The target was a putative sugar-binding protein from Pseudoalteromonas.

Target sequence: MDAFLVSTTDSEYLVTHALKNLKKKNIPVLTFDSDLLPKHQQYRLAYIGTNNFDFGIALGKLAKKYKTAEKQSICLQSGHQTTPNLNARLAGVRHALSGQSKKRLSGNSGWEEHPRCPLYTMGKRHASLEQVKRFSSLKNPPIFLAVAGFAQFNPEYIETMKAAKNKISDGGFVIISADTEQIQLDALKQGLSTVNLGQKPFEMGRKSAELMYNYLMQGVKPKLDKYYLDYHLCDQFNFETCTINY

Starting minibinder sequence: SRDAPFDFFIFRDFEERVVRIEVRFRGEPPVEPRVRPGRPVRFRFRFRFDGRVLDIVLEVLWLPDRGNLIVRFSLREDEEAPDGLELEDEES

The predicted pose of the binder on its target:
């Protein structure tokens, strides 16, 4: 028996070119990490992963702790412009900071998005890191909030950002990032990231395998439409307990 | 209890243009097949679980222009009983 596990970057394309045919053949589809857009969720049995809008709200609330001006500048860094999970996080940040989720922050709520942002890097770690480095050299940098960990996943992150350590540690450059990979925990330890919000990527895999096995081998369908996983905060004070968890 | 005899971790590396798949089986070291974008790539894993042999085929397609990841799982019971985990790499 066959089933499909899908992580979505372009929901419209995926439905048009693949999922409609799978549905016609009654072949089961699960999504993990990045769900289909709401209008396409009829094409999958269940989603396993983070509630990405709530995750974005949590990131936005973290940014509030570092506000230093009545009109605070913030830069949001994302991946592909169509990616459902990352777009939901952008919306969540905007909601937390202004009460609305669709428009760029204009300053009316005390929060303004930097003119060069949001940044869309197509998930490329090198480009993502170069953007963080570039902002670190500004006299008055915005709060830098990455809704995905691409910059910090780069093995060169720690070495590249060492020159900005004092500015980051003194609160002159605030870096908030999604994910808590080991290299990101090392960056927190060294004062090269301000705070991170971690997911449970191994639990996503474990739960997906459980649901897939039960369906394919035992005929048991998923009981929920969505299997949301918790997220957790890591900073320079608790990084030792924030290793990637299952 | 309700856990499958395996789990996995899938990571899309857009810069190196590869999907890294870590597959973990109970009592075995993890295996890490890697997939380049383009044509589907097929991986076959055979392992023992509860006195039975399970055969898992992953067919991985990463759509390079869109970034969508599609993984086909074919899971069946095999009649043969290997002495441990077997890994086969094939391009389909």
């Amino acid at each position: 028996m066959d089933a499909f596990l899908v992580s979505t970057t372009d929901s419209e394309y995926l439905v048009t070119h693949a999922l409609k045919n799978l549905k016609k053949k009654n072949i089961p589809v699960l999504t993990f990490d990045s769900d289909l857009l709401p209008k396409h969720q009829q094409y999958r049995l269940a989603y396993i992963g983070t509630n990405n809008f709530d995750f974005g709200i949590a990131l936005g609330k973290l940014a509030k702790k570092y506000k230093t001006a009545e009109k605070q500048s913030i830069c949001l860094q994302s991946g592909h412009q169509t990616t459902p999970n990352l777009n939901a996080r952008l919306a969540g940040v905007r909601h937390a900071l202004s009460g609305q989720s669709k428009k760029r922050l204009s300053g009316n709520s005390g929060w303004e998005e930097h003119p060069r942002c949001p940044l869309y890097t197509m998930g490329k770690r090198h480009a993502s890191l170069e953007q963080v480095k570039r902002f670190s050299s500004l006299k008055n940098p915005p709060i830098f909030l990455a809704v995905a960990g691409f910059a910090q996943f780069n093995p060169e992150y720690i070495e590249t950002m060492k020159a900005a350590k004092n500015k980051i540690s003194d609160g002159g450059f605030v870096i908030i990032s999604a994910d808590t990979e080991q290299i990101q925990l090392d960056a927190l330890k060294q004062g090269l990231s301000t705070v991170n919000l971690g997911q449970k990527p191994f639990e996503m895999g474990r739960k997906s395998a459980e649901l897939m096995y039960n369906y394919l081998m035992q005929g048991v369908k998923p009981k929920l439409d969505k299997y949301y996983l918790d997220y957790h905060l890591c900073d320079q004070f608790n990084f030792e307990t924030c290793t990637i968890n299952y | 209890s309700r856990d499958a005899p395996f789990d996995f971790f899938i990571f899309r590396d857009f810069e190196e243009r590869v999907v890294r798949i870590e597959v973990r089986f109970r009592g075995e070291p993890p295996v890490e097949p890697r997939v380049r974008p383009g044509r589907p790539v097929r991986f076959r894993f055979r392992f023992r679980f509860d006195g039975r042999v399970l055969d898992i085929v992953l067919e991985v397609l990463w759509l390079p222009d869109r970034g969508n990841l599609i993984v086909r799982f074919s899971l069946r019971e095999d009649e043969e009983a290997p002495d441990g985990l077997e890994l086969e790499d094939e391009e389909s």

All structures were modelled, and their effects on binding are predictions that have not been tested in the laboratory.

## Step 1: E15, L69 and V71

The binder replacements E15->I, L69->Y and V71->S made predicted affinity far lower than that of the starting design, which was kept. Binder E15, in a loop, had hydrogen-bonded to the backbone of target R125 and H126, which an isoleucine side chain cannot do. L69 and V71, in the binder's fifth strand, had paired backbone to backbone with target S7 and L5. Such pairing needs no particular side chain, but a bulky tyrosine or a small polar serine may have disturbed the packing around it. The variant could not be placed reliably, and no single replacement could be blamed.

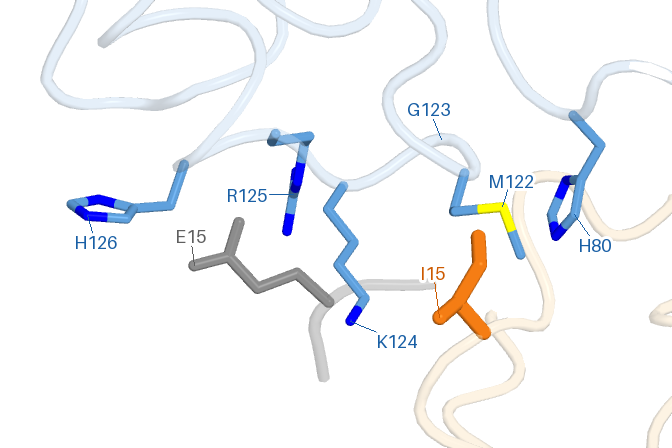
Binder E15->I is shown near target K124, R125 and H126, with the variant laid onto the earlier pose, the old side chain gray, the new one orange and target residues blue. Only one of the repeated predictions is pictured each time, with dashes for its possible hydrogen bonds; the discussion ignores those that don't recur across predictions.

## Step 2: F6, L63 and V71

With F6->M, L63->R and V71->A, the binder scored below the starting design, and the variant was dropped. Binder F6 had rested on target A209, binder L63 on target Y13, and binder V71 had paired with target L5. The new binding position was uncertain. Alanine favors strands less than valine does and arginine brought charge to a nonpolar contact, so more than one cause was plausible.

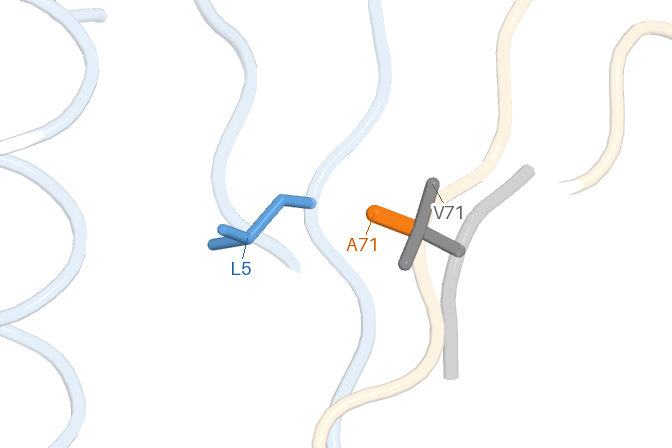
Binder V71->A is shown beside target L5.

## Step 3: F8, F9 and R24

Combining F8->Y, F9->W and R24->Q left predicted affinity about the same, so the starting design stayed. Binder F8 had nestled among target L5, G205, S208 and A209, whereas tyrosine only grazed target F202, G205 and R206. Tryptophan at binder position 9 met target P201 and F202 more loosely than phenylalanine had, and binder Q24 lost the arginine's contact with F202. Gains elsewhere, including a salt bridge from binder R66 to target D10, may have compensated.

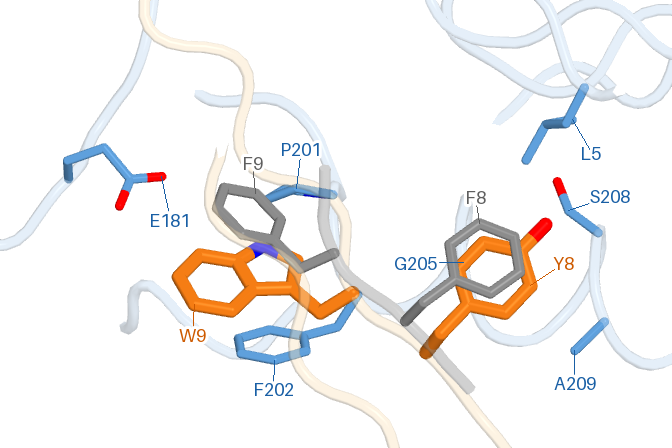
Binder F8->Y and F9->W are shown with target L5, P201, F202, G205, S208 and A209.

## Step 4: R24 and F73

The modelled interface deteriorated sharply with R24->I and F73->M, and neither was retained. Binder R24 had lain against target F202. Binder F73 had paired with the backbone of target A3 while packing against target L5 and M212, linking the target's N-terminal strand to a neighbouring helix. Flexible methionine may have filled that space less well than a flat ring, but the variant had no dependable pose and the two effects could not be separated.

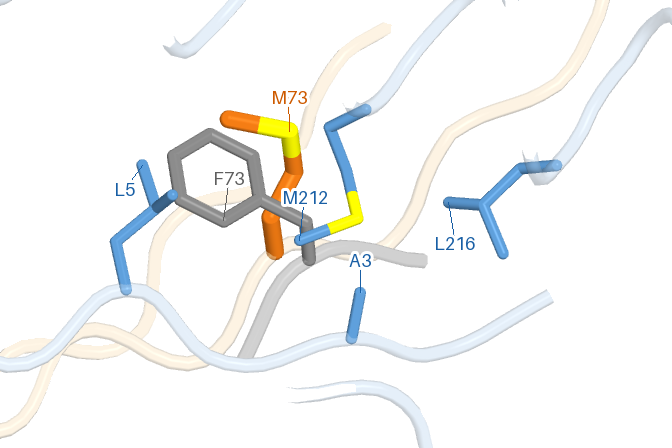
Binder F73->M is shown among target A3, L5, M212 and L216.

## Step 5: R52, L69 and R72

R52->F, L69->Q and R72->E together were expected to reduce affinity greatly, leaving the starting sequence as the best design so far. Binder R52 had only brushed target Y213, while binder L69 had paired with target S7. Binder R72 had packed against target F4 and formed a salt bridge with target D2, so glutamate there would probably have been repelled. This remained an inference, since no convincing complex emerged and the other replacements may also have contributed.

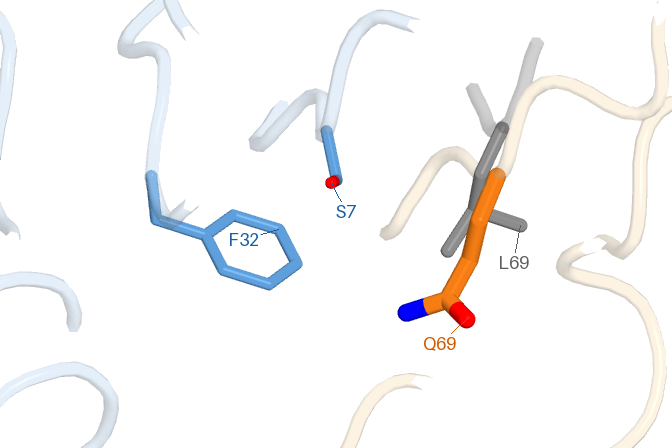
Binder L69->Q is shown with target S7 and F32.

## Step 6: D7 and L75

Predicted affinity increased with D7->S and L75->M, and this variant became the best design so far. Binder S7 kept the aspartate's packing against target R206 and added hydrogen bonds to the backbone of target F202 and R206. Binder M75 gave up the leucine's backbone pairing with target M1 but reached target M212 as well as Y213, L216 and M217. A longer, flexible nonpolar side chain plausibly suited this greasy helical surface, although either replacement could have supplied the gain.

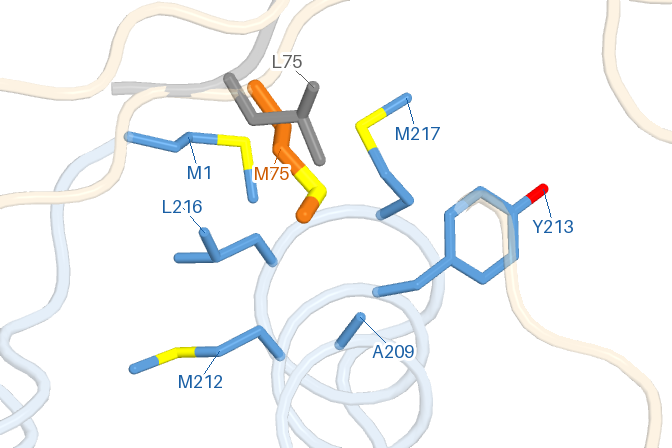
Binder L75->M is shown with target M1, M212, Y213, L216 and M217.

## Step 7: A4 and R12

Adding A4->S and R12->A lowered predicted affinity, and both were discarded. Binder A4 had packed against target R206 and E210, which serine scarcely touched. Binder R12 had hydrogen-bonded to target S7 and T9 and formed a salt bridge with target D33, while alanine made only a glancing contact with target R125. Binder M75 also slipped away from target M212 and L216. Any of these losses might have mattered, so the step did not establish that the arginine was required.

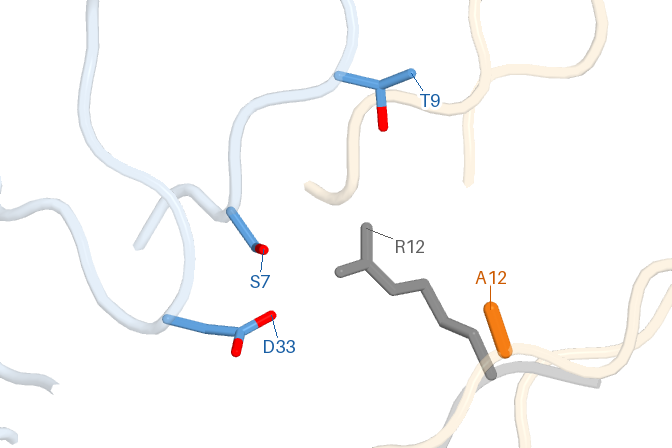
Binder R12->A is shown with target S7, T9 and D33.

## Step 8: S1 and S7

The binder carrying S1->L and S7->K scored below the best design so far and was set aside. Its first residue had little contact with the target in either form. Binder K7 lay against target F202 and R206 but lacked the serine's hydrogen bonds to their backbone. That loss, along with a positive charge beside target R206, offered a likely explanation.

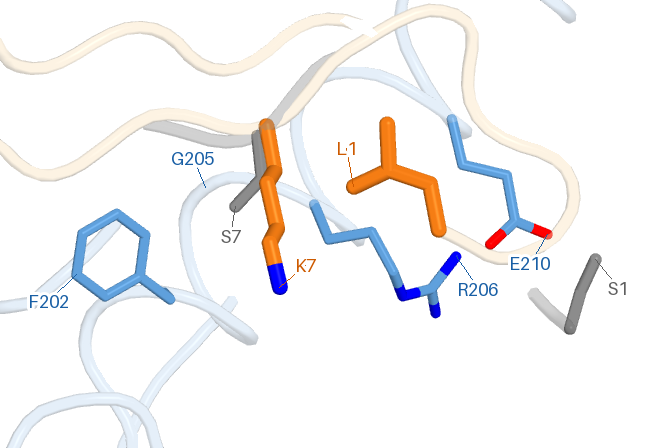
Binder S7->K and S1->L are shown with target F202, G205, R206 and E210.

## Step 9: D3, R12 and V71

D3->R, R12->A and V71->L were together expected to enhance affinity, and all three were carried forward. Binder D3 had been marginally in touch with target R206 and E210, and arginine found no stable partner. Binder A12 again gave up the polar bonds to target S7, T9 and D33, which were therefore dispensable in this combination. Binder L71 preserved the backbone pairing with target L5. Removing an acid near target E210 or adding nonpolar bulk beside target L5 might have helped, but the contacts did not clearly explain the gain.

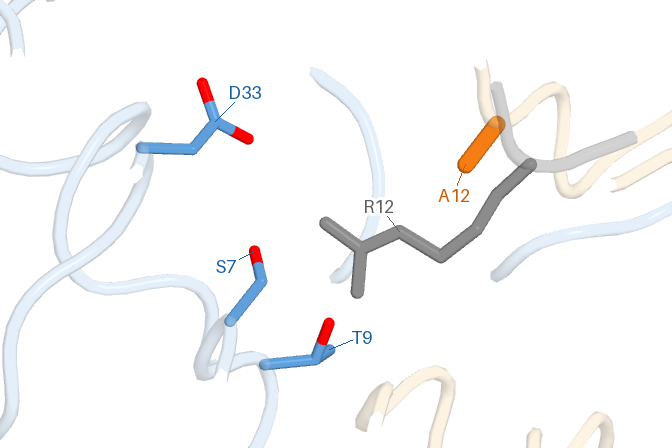
Binder R12->A is shown beside target S7, T9 and D33.

## Step 10: V57

Predicted affinity was essentially unchanged by V57->T, which was not adopted. This position in the binder's fourth strand made no lasting target contact with either residue, and threonine retains the branched shape of valine. The binder's N-terminal loop shifted, with A4 moving from target Y213 to target R206 and E210, suggesting that it had alternative placements of similar value.

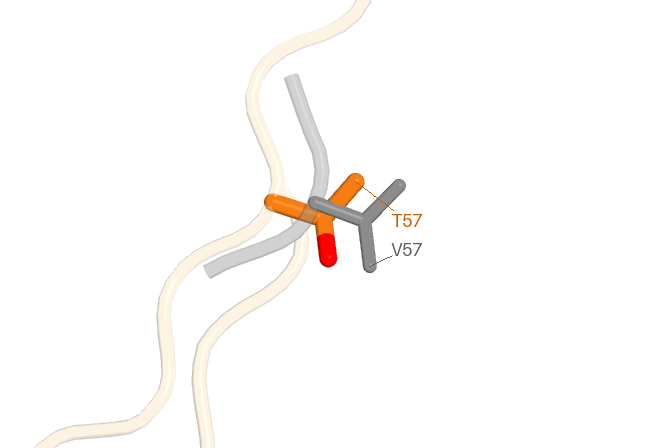
Binder V57->T is shown with no target residue close enough to be drawn.

## Step 11: F9

F9->A alone improved the modelled interface and joined the best design so far. Alanine, in the binder's first strand, still packed against target P201 and F202, so the ring was unnecessary for that contact. The N-terminal loop also moved, but much as it had in the neutral step 10. A methyl group may simply have fitted more comfortably against the target helix, an interpretation consistent with the loose contact of tryptophan in step 3.

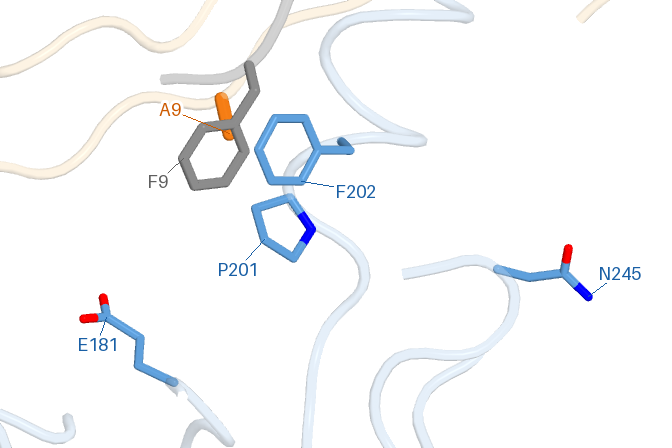
Binder F9->A is shown with target E181, P201, F202 and N245.

## Step 12: L71

With L71->M, the binder scored about level with the best design so far, and leucine stayed. Both residues paired with the backbone of target L5 and packed against target L5 and F32. The site seemed to accept either sizeable nonpolar side chain. The smaller serine and alanine had appeared only in lower-scoring variants, though always alongside other replacements.

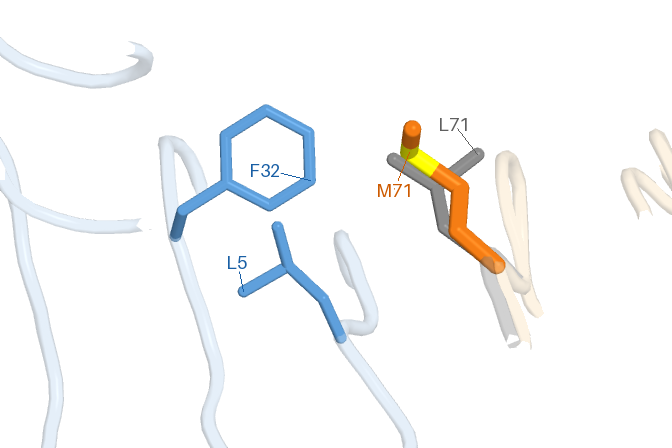
Binder L71->M is shown against target L5 and F32.

## Step 13: N68 and I70

N68->Y and I70->M made no appreciable difference to predicted affinity and were left out. Binder N68 had hydrogen-bonded to the backbone of target T9 and D10. Tyrosine lost those bonds but added packing against target T8 and Y13 while staying on target L14. Binder M70 kept the isoleucine's contacts with target F4 and V6 but not with L14. The added aromatic packing may have roughly balanced the losses.

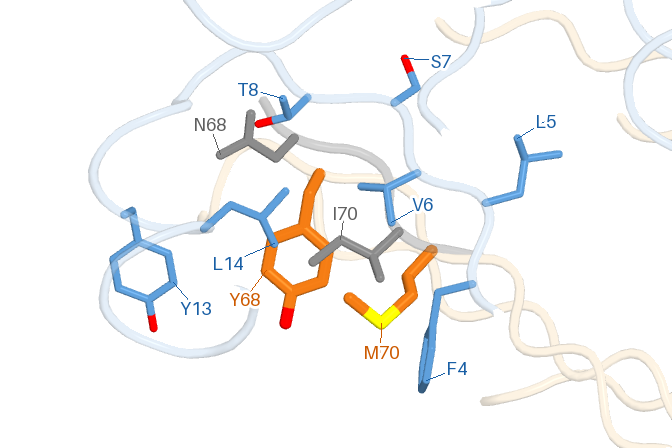
Binder N68->Y and I70->M are shown with target F4, V6, T8, Y13 and L14.

## Step 14: F14, R24 and M75

After F14->A, R24->S and M75->L, predicted affinity decreased, and none of them was kept. Binder F14 had reached from its loop to target G123 and F150, whereas alanine merely skimmed target M122 and G123. Binder S24 lost the contact with target F202. Binder L75 restored backbone pairing with target M1 but no longer packed against target M212 and Y213. Packing thinned at every changed site, so the cost may have been shared.

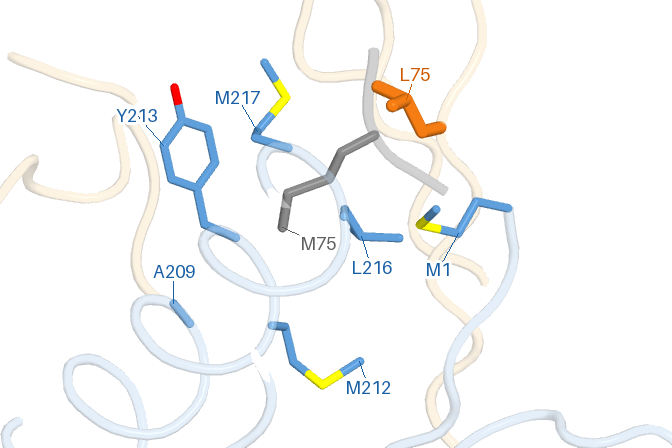
Binder M75->L is shown with target M1, M212, Y213, L216 and M217.

## Step 15: D13, E22 and D65

The variant with D13->R, E22->G and D65->N scored far below the best design so far and was rejected. Binder D13 had formed a salt bridge with target R125, while arginine lost it and made only faint contact with target D33 and Q199. Binder G22 gave up most of the glutamate's packing on target F202, and binder N65 gained contact with target Y13. Charge reversal beside target R125 was a plausible cause, but glycine could also have destabilized the binder's second strand.

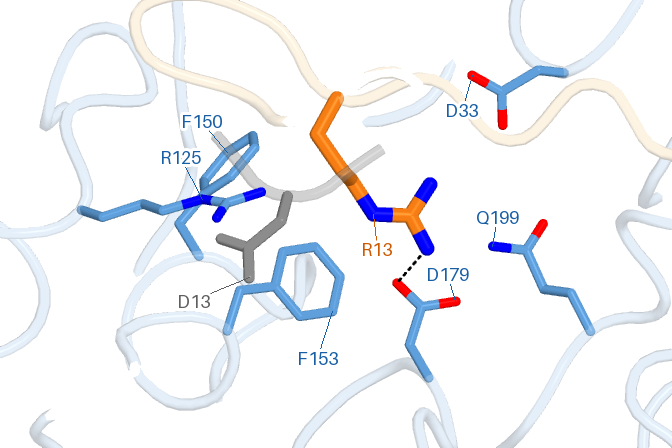
Binder D13->R is shown near target D33, R125 and Q199, with the old binder laid onto the new pose.

## The resulting design

The overall best came from step 11 and carried D3->R, D7->S, F9->A, R12->A, V71->L and L75->M. Its predicted affinity was far higher than that of the starting design, and its interface was modelled with confidence.

Final sequence: SRRAPFSFAIFADFEERVVRIEVRFRGEPPVEPRVRPGRPVRFRFRFRFDGRVLDIVLEVLWLPDRGNLILRFSMREDEEAPDGLELEDEES

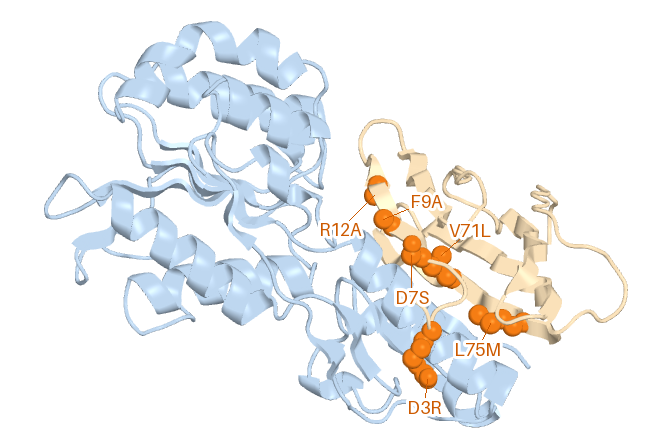
The whole final complex is shown with the target pale blue, the binder pale orange and the side chains that differ from the start as orange spheres.

## What the predictions favored

The predictions favored a binder strand paired with the target's N-terminal strand, with binder positions 69, 71 and 73 opposite target S7, L5 and A3. The preferred side chains along it were nonpolar: leucine at 69, leucine or methionine at 71, phenylalanine at 73, and methionine at 75 against target M212, Y213, L216 and M217.

In the binder's first strand, small residues were favored beside the target helix, with serine at 7 and alanine at 9. Only the alanine's benefit was isolated. The best design also retained binder F14 against target F150, binder R24 against target F202, and binder E15 at the backbone of target R125 and H126. Salt bridges joined binder D13 to target R125 and binder R72 to target D2.

The predictions argued against reversing the charge at binder positions 13 or 72, placing lysine at 7, shrinking 71, or removing the rings at 14 and 73. Each of these cautions rested on combined replacements and was less certain than the preference for alanine at 9.